Mutations of a minibinder against a DUF4402 domain-containing protein

A strand threonine, met by both polar and hydrophobic binder side chains, marks the site on the target, a DUF4402 domain-containing protein from Synechococcus. All structures are computed, and each effect comes from comparing predicted interfaces, not from measurement.

Target sequence: MDFLPKSTIWLIAAGLATPLSPALAQTGGQFTLAASFAYSYEQIQHGSTTFTGGNLEGGATIVSGQGALFPAGQNFLQSCVVFSEESAGGLSLTAPCTLTETKEYGGDTLFFVSIRDQGGVADPSSGGAGRMNLVGGTGKYADVTGQCSYETQYLNASTLVTTAECAWSQP

Starting binder, 63 residues: SEIEARGKRQVEILHKMIMYNSKDPEDRKEAYDQVENMIKNDKKYDEETKKKLLELLEELRKE

That threonine, T163, belongs to a mostly strand-built surface against which the binder lays its first helix. The second helix and a loop reach target Q153, L155 and S125. Each candidate is a mutant of the reference, meaning the best binder so far, and replaces it only by improving on it.

Candidate 1 carries Y20T, replacing a first-helix tyrosine that rests against target T61, V63, A72 and G73. With this modification, predicted affinity falls. Threonine reaches only T61, probably being too short to span the patch that the ring covers.

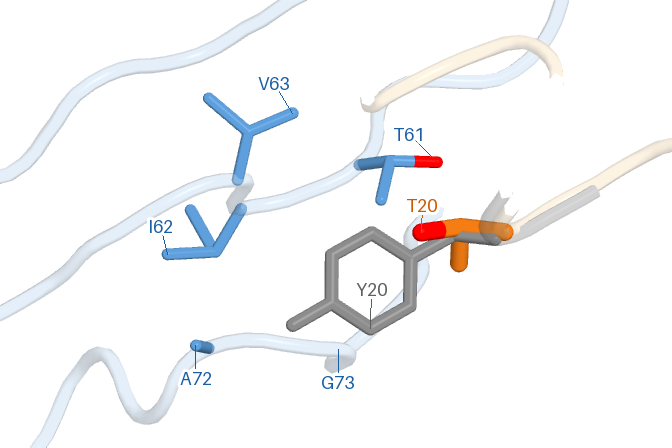
Y20T, with the old side chain gray, the new one orange, and target T61, V63, A72 and G73 blue. Only one of the repeated predictions is pictured each time, with dashes for its possible hydrogen bonds; a bond that most other predictions lack is treated as absent in the text.

Candidate 2 puts leucine in place of the same tyrosine and its contacts with target T61, V63, A72 and G73. If we introduce Y20L, we see looser predicted binding. Leucine keeps T61 and G73 but loses V63 and A72, suggesting that hydrophobicity alone cannot replace a broad, flat ring.

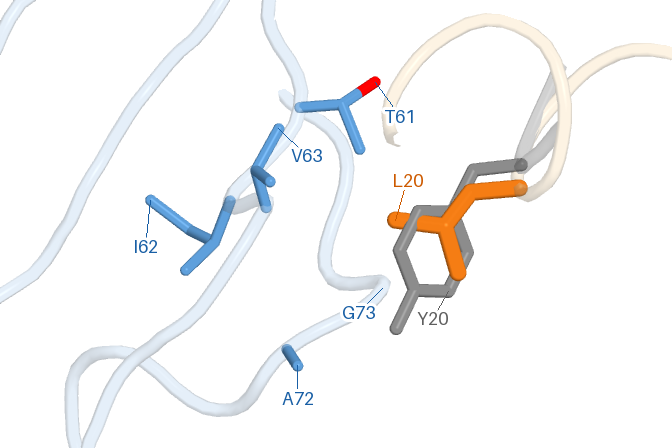
Y20L beside target T61, V63, A72 and G73.

Candidate 3 combines M17F, Y20L and M38L. In the reference, M17 lies on target A34 and A35, Y20 covers the patch around target V63, and second-helix M38 meets target Q153 and L155. The set is predicted to be affinity-reducing. F17 adds target T61, L20 retains only V63 and G73, and L38 keeps the methionine's partners. Elsewhere, binder I13 gains target V63, while packing on target E151 and V161 and a hydrogen bond to T32 disappear. Y20L, unfavorable alone, may account for the decline, but the other mutations cannot be judged separately here.

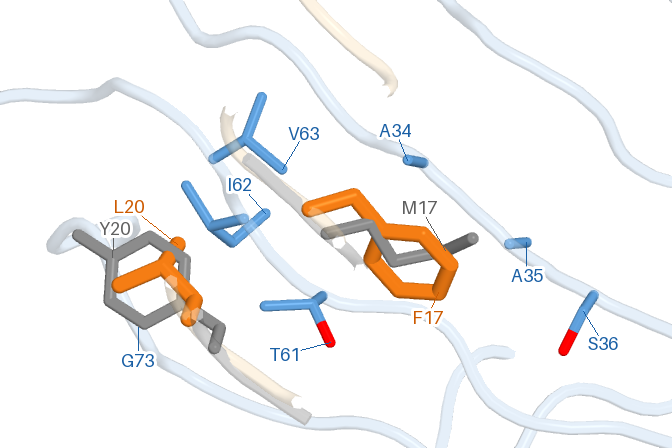
M17F and Y20L with target A34, A35, T61, V63 and G73.

Candidate 4 alters the first helix with R9Y, Q10N and K16G. Binder R9 forms a salt bridge with target E165 and a hydrogen bond with T32, Q10 hydrogen-bonds to target T163, and K16 leans on target V63. Should these mutations be adopted, the target is expected to be held far more weakly. No reliable bound arrangement emerges. A lost charge pair, a shortened amide and a helix-weakening glycine are all plausible causes.

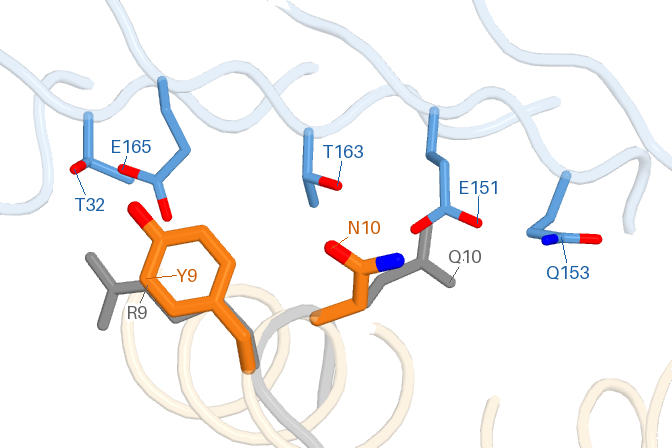
R9Y and Q10N, laid onto the reference pose, near target T32, T163 and E165.

Candidate 5 carries N41R in the second helix, where the asparagine only grazes target loop residues P124 and S125. The binder's predicted affinity rises, and this candidate becomes the reference. Arginine lies against P124 and hydrogen-bonds to the backbone of target L155. Its longer reach may help in this particular sequence, although a new contact need not be an essential one.

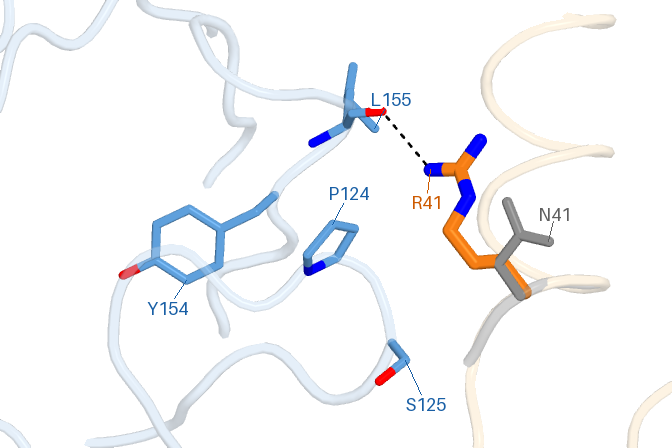
N41R with target P124, S125, Y154 and L155.

Candidate 6 concerns L14, a first-helix leucine seated on target V161 and T163. If we introduce L14F, the predicted binding is far looser. The binder can no longer be placed with confidence, so there are no new contacts to inspect. A rigid ring may be too bulky where the helix meets the strand.

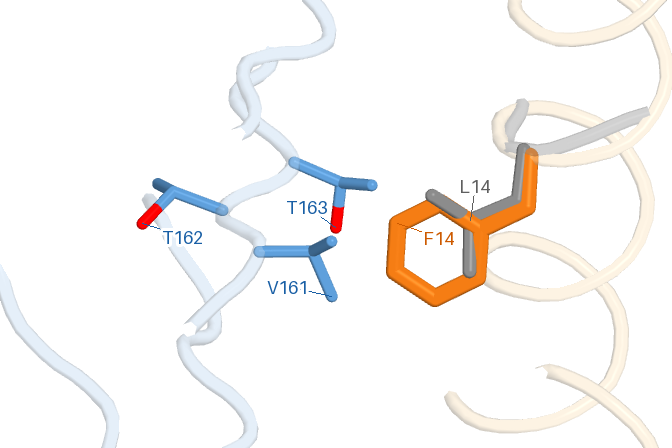
L14F, laid onto the reference pose, beside target V161, T162 and T163.

Candidate 7 makes M17F alone, replacing the methionine over target A34 and A35. The computed effect is affinity-enhancing, and the mutation joins N41R in the reference. Phenylalanine keeps both alanines and extends to target S36 and T61, although binder R6 stops packing against target E151. The small target side chains here probably leave room for a ring to cover more surface than methionine does.

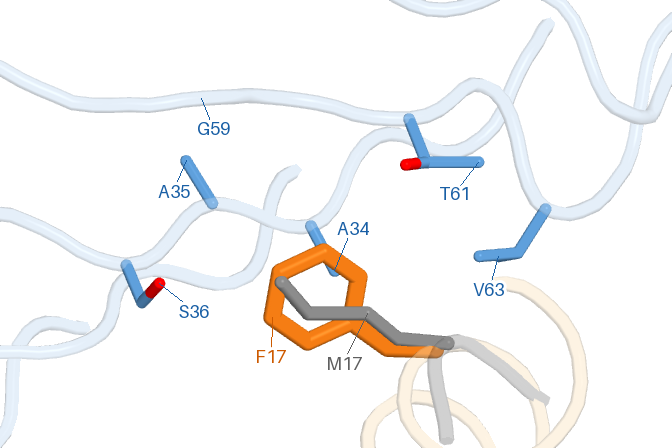
M17F with target A34, A35, S36 and T61.

Candidate 8 combines Q10H, I13F and R41N. Binder Q10 hydrogen-bonds to target T163, and I13 sits among target T32, T163 and E165. R41 by now bonds to the target backbone at P124, Y154 and L155. Should the set be adopted, a far weaker hold on the target is predicted. The modelled complex is too uncertain to describe. Crowding by the new rings on the first helix is possible, but no single mutation can be blamed.

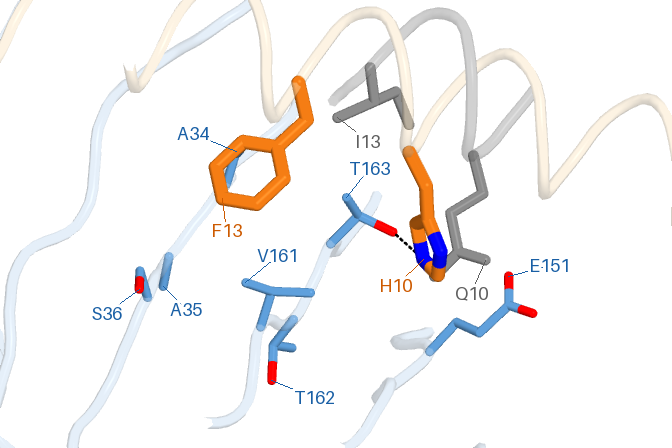
I13F and Q10H near target A34, S36, E151, V161 and T163.

Candidate 9 carries Q10M, V35I and D42N. Binder Q10 hydrogen-bonds to target T163, second-helix V35 has no consistent target contact, and loop residue D42 hydrogen-bonds to target Q153. Through these changes the predicted affinity rises, and all three enter the reference. M10 now rests on Q153, I35 still lacks a steady partner, and N42 keeps the Q153 bond while touching target S126. Binder R9 loses its hydrogen bond to target T32. New packing may outweigh the lost bonds, or removing a negative charge may suit a site bearing glutamates, but the contributions are not separated.

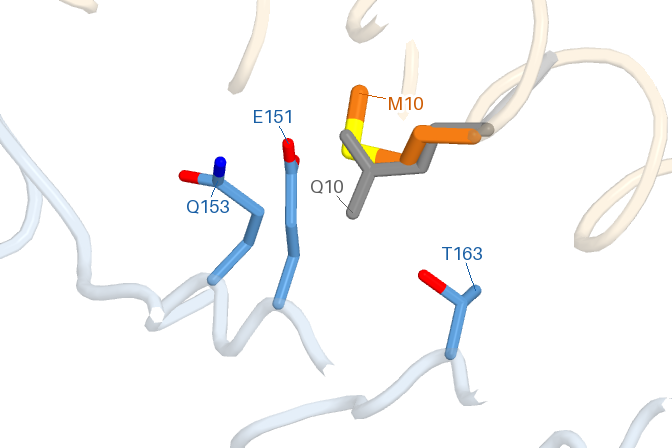
Q10M with target E151, Q153 and T163.

Candidate 10 returns to methionine at position 17, where phenylalanine covers target A34, A35, S36 and T61. If we introduce F17M, we see looser modelled binding. Methionine gives up S36 and T61, and new contacts from binder M10 to target E151 and T163, and from binder I13 to A34, apparently do not compensate. This supports the ring's value in a second sequence background.

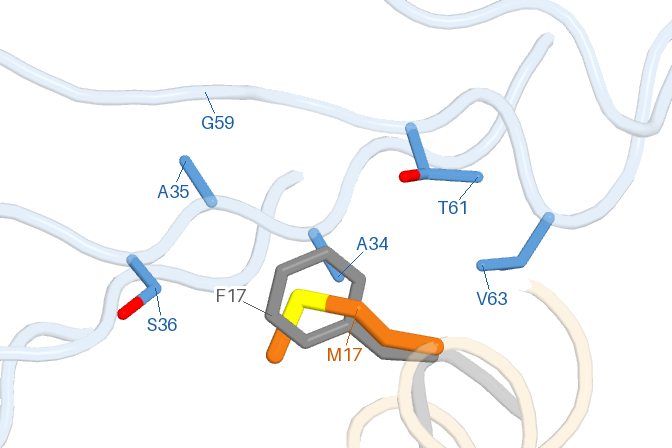
F17M beside target A34, A35, S36 and T61.

Candidate 11 makes R41N alone, removing the arginine that lies against target P124 and L155 and bonds to their backbones and that of Y154. The mutation is predicted to be roughly affinity-neutral, and the reference keeps R41. Asparagine merely brushes target P124 and S125, so the arginine's bonds seem dispensable here. The contacts do not explain why arginine helps in candidate 5, though the mutations adopted since may have reduced its importance.

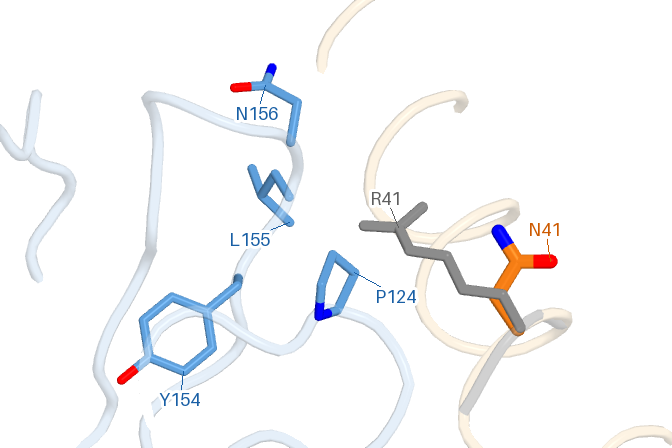
R41N with target P124, Y154, L155 and N156.

Candidate 12 carries F17W, enlarging the ring that covers target A34, A35, S36 and T61. Should it be adopted, the target is expected to be held much more weakly. Tryptophan keeps A34 and S36 and reaches target V161, but leaves A35 and T61, while binder Q34 parts from target L155. The larger indole probably cannot sit as phenylalanine does, implying a size limit at this position.

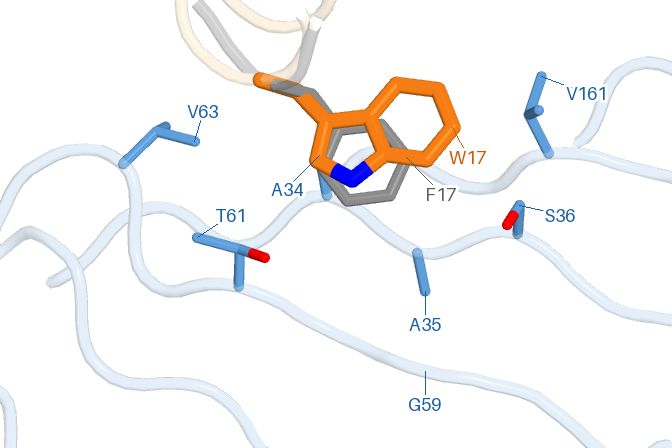
F17W among target A34, A35, S36, T61 and V161.

Candidate 13 applies R41I to the arginine bonded to the target backbone at P124, Y154 and L155. With the binder so modified, predicted affinity holds about steady, and the reference is unchanged. Isoleucine touches P124 but offers no side-chain hydrogen bonds, again suggesting that those bonds add little in this background.

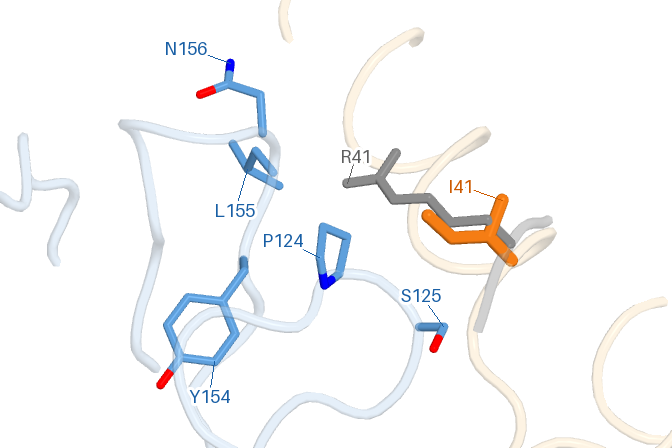
R41I with target P124, S125, Y154 and L155.

Candidate 14 changes R6, which forms a salt bridge from the first helix to target E151. If we introduce R6L, we see far looser predicted binding. No dependable placement of the binder is found. Leucine cannot pair with a carboxylate, so the likely explanation is that the charge pair helps position this end of the helix.

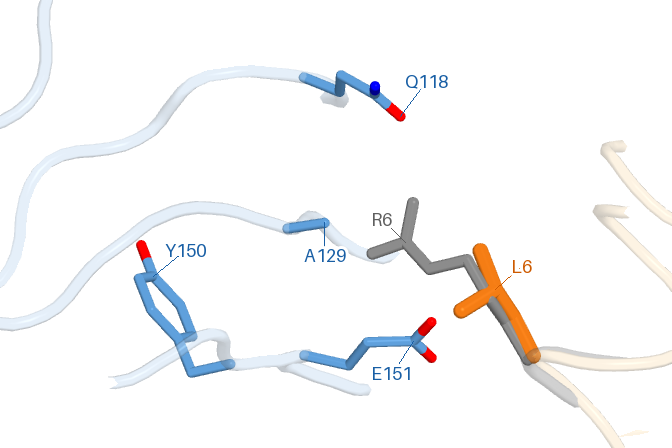
R6L, laid onto the reference pose, near target Q118, A129, Y150 and E151.

Candidate 15 carries Y20D, at a tyrosine that now contacts target T61, V63 and G73. The computed effect is strongly affinity-reducing. Aspartate scarcely reaches V63, and the interface shifts. Binder R6 trades its salt bridge for contact with target A129, L14 loses target V161, and F17 loses target A35, although M10 gains target E151 and T163. A short, charged side chain probably suits this uncharged patch even less than threonine or leucine does.

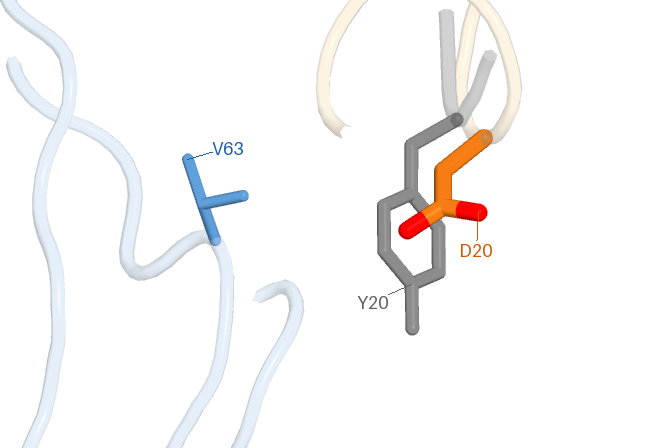
Y20D beside target V63, with the reference binder laid onto the new pose.

Candidate 16 makes R41K, keeping a positive charge where arginine bonds to the target backbone at P124, Y154 and L155. Should it be adopted, the target is predicted to be held about as tightly, so the reference stays. Lysine makes only glancing contact with target P124 and S125, consistent with a position that has become tolerant of varied chemistry.

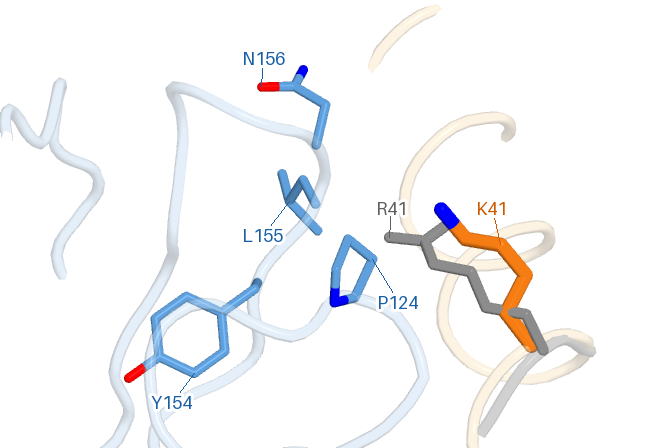
R41K with target P124, Y154, L155 and N156.

The best design overall is candidate 9, which differs from the start by Q10M, M17F, V35I, N41R and D42N. Its interface is modelled with confidence, and its predicted binding is far better than that of the starting binder.

Final sequence: SEIEARGKRMVEILHKFIMYNSKDPEDRKEAYDQIENMIKRNKKYDEETKKKLLELLEELRKE

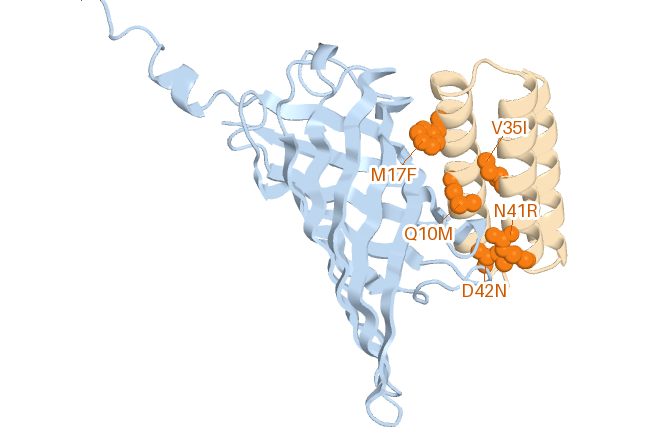
The whole final complex, with the target pale blue, the binder pale orange and the side chains that differ from the start as orange spheres.

For this target, the predictions favor a helix that lays well-sized hydrophobic side chains across the strands. Binder position 17 does best with phenylalanine over target A34, A35, S36 and T61, and position 20 with tyrosine over target T61, V63 and G73. Position 14 prefers leucine to phenylalanine against target V161 and T163, and position 6 favors an arginine paired with target E151. Binder I13 and the salt bridge from R9 to target E165 also appear worth keeping, although they are tested only in combinations. Likewise, binder M10, I35 and N42 are supported only as a group.

The predictions argue against smaller or acidic residues at binder position 20, tryptophan at 17, an aromatic ring at 14 and loss of the charge at 6. Position 41 accepts arginine, asparagine, isoleucine or lysine in the final background, so its modelled hydrogen bonds seem to matter less than shape and charge along the first helix.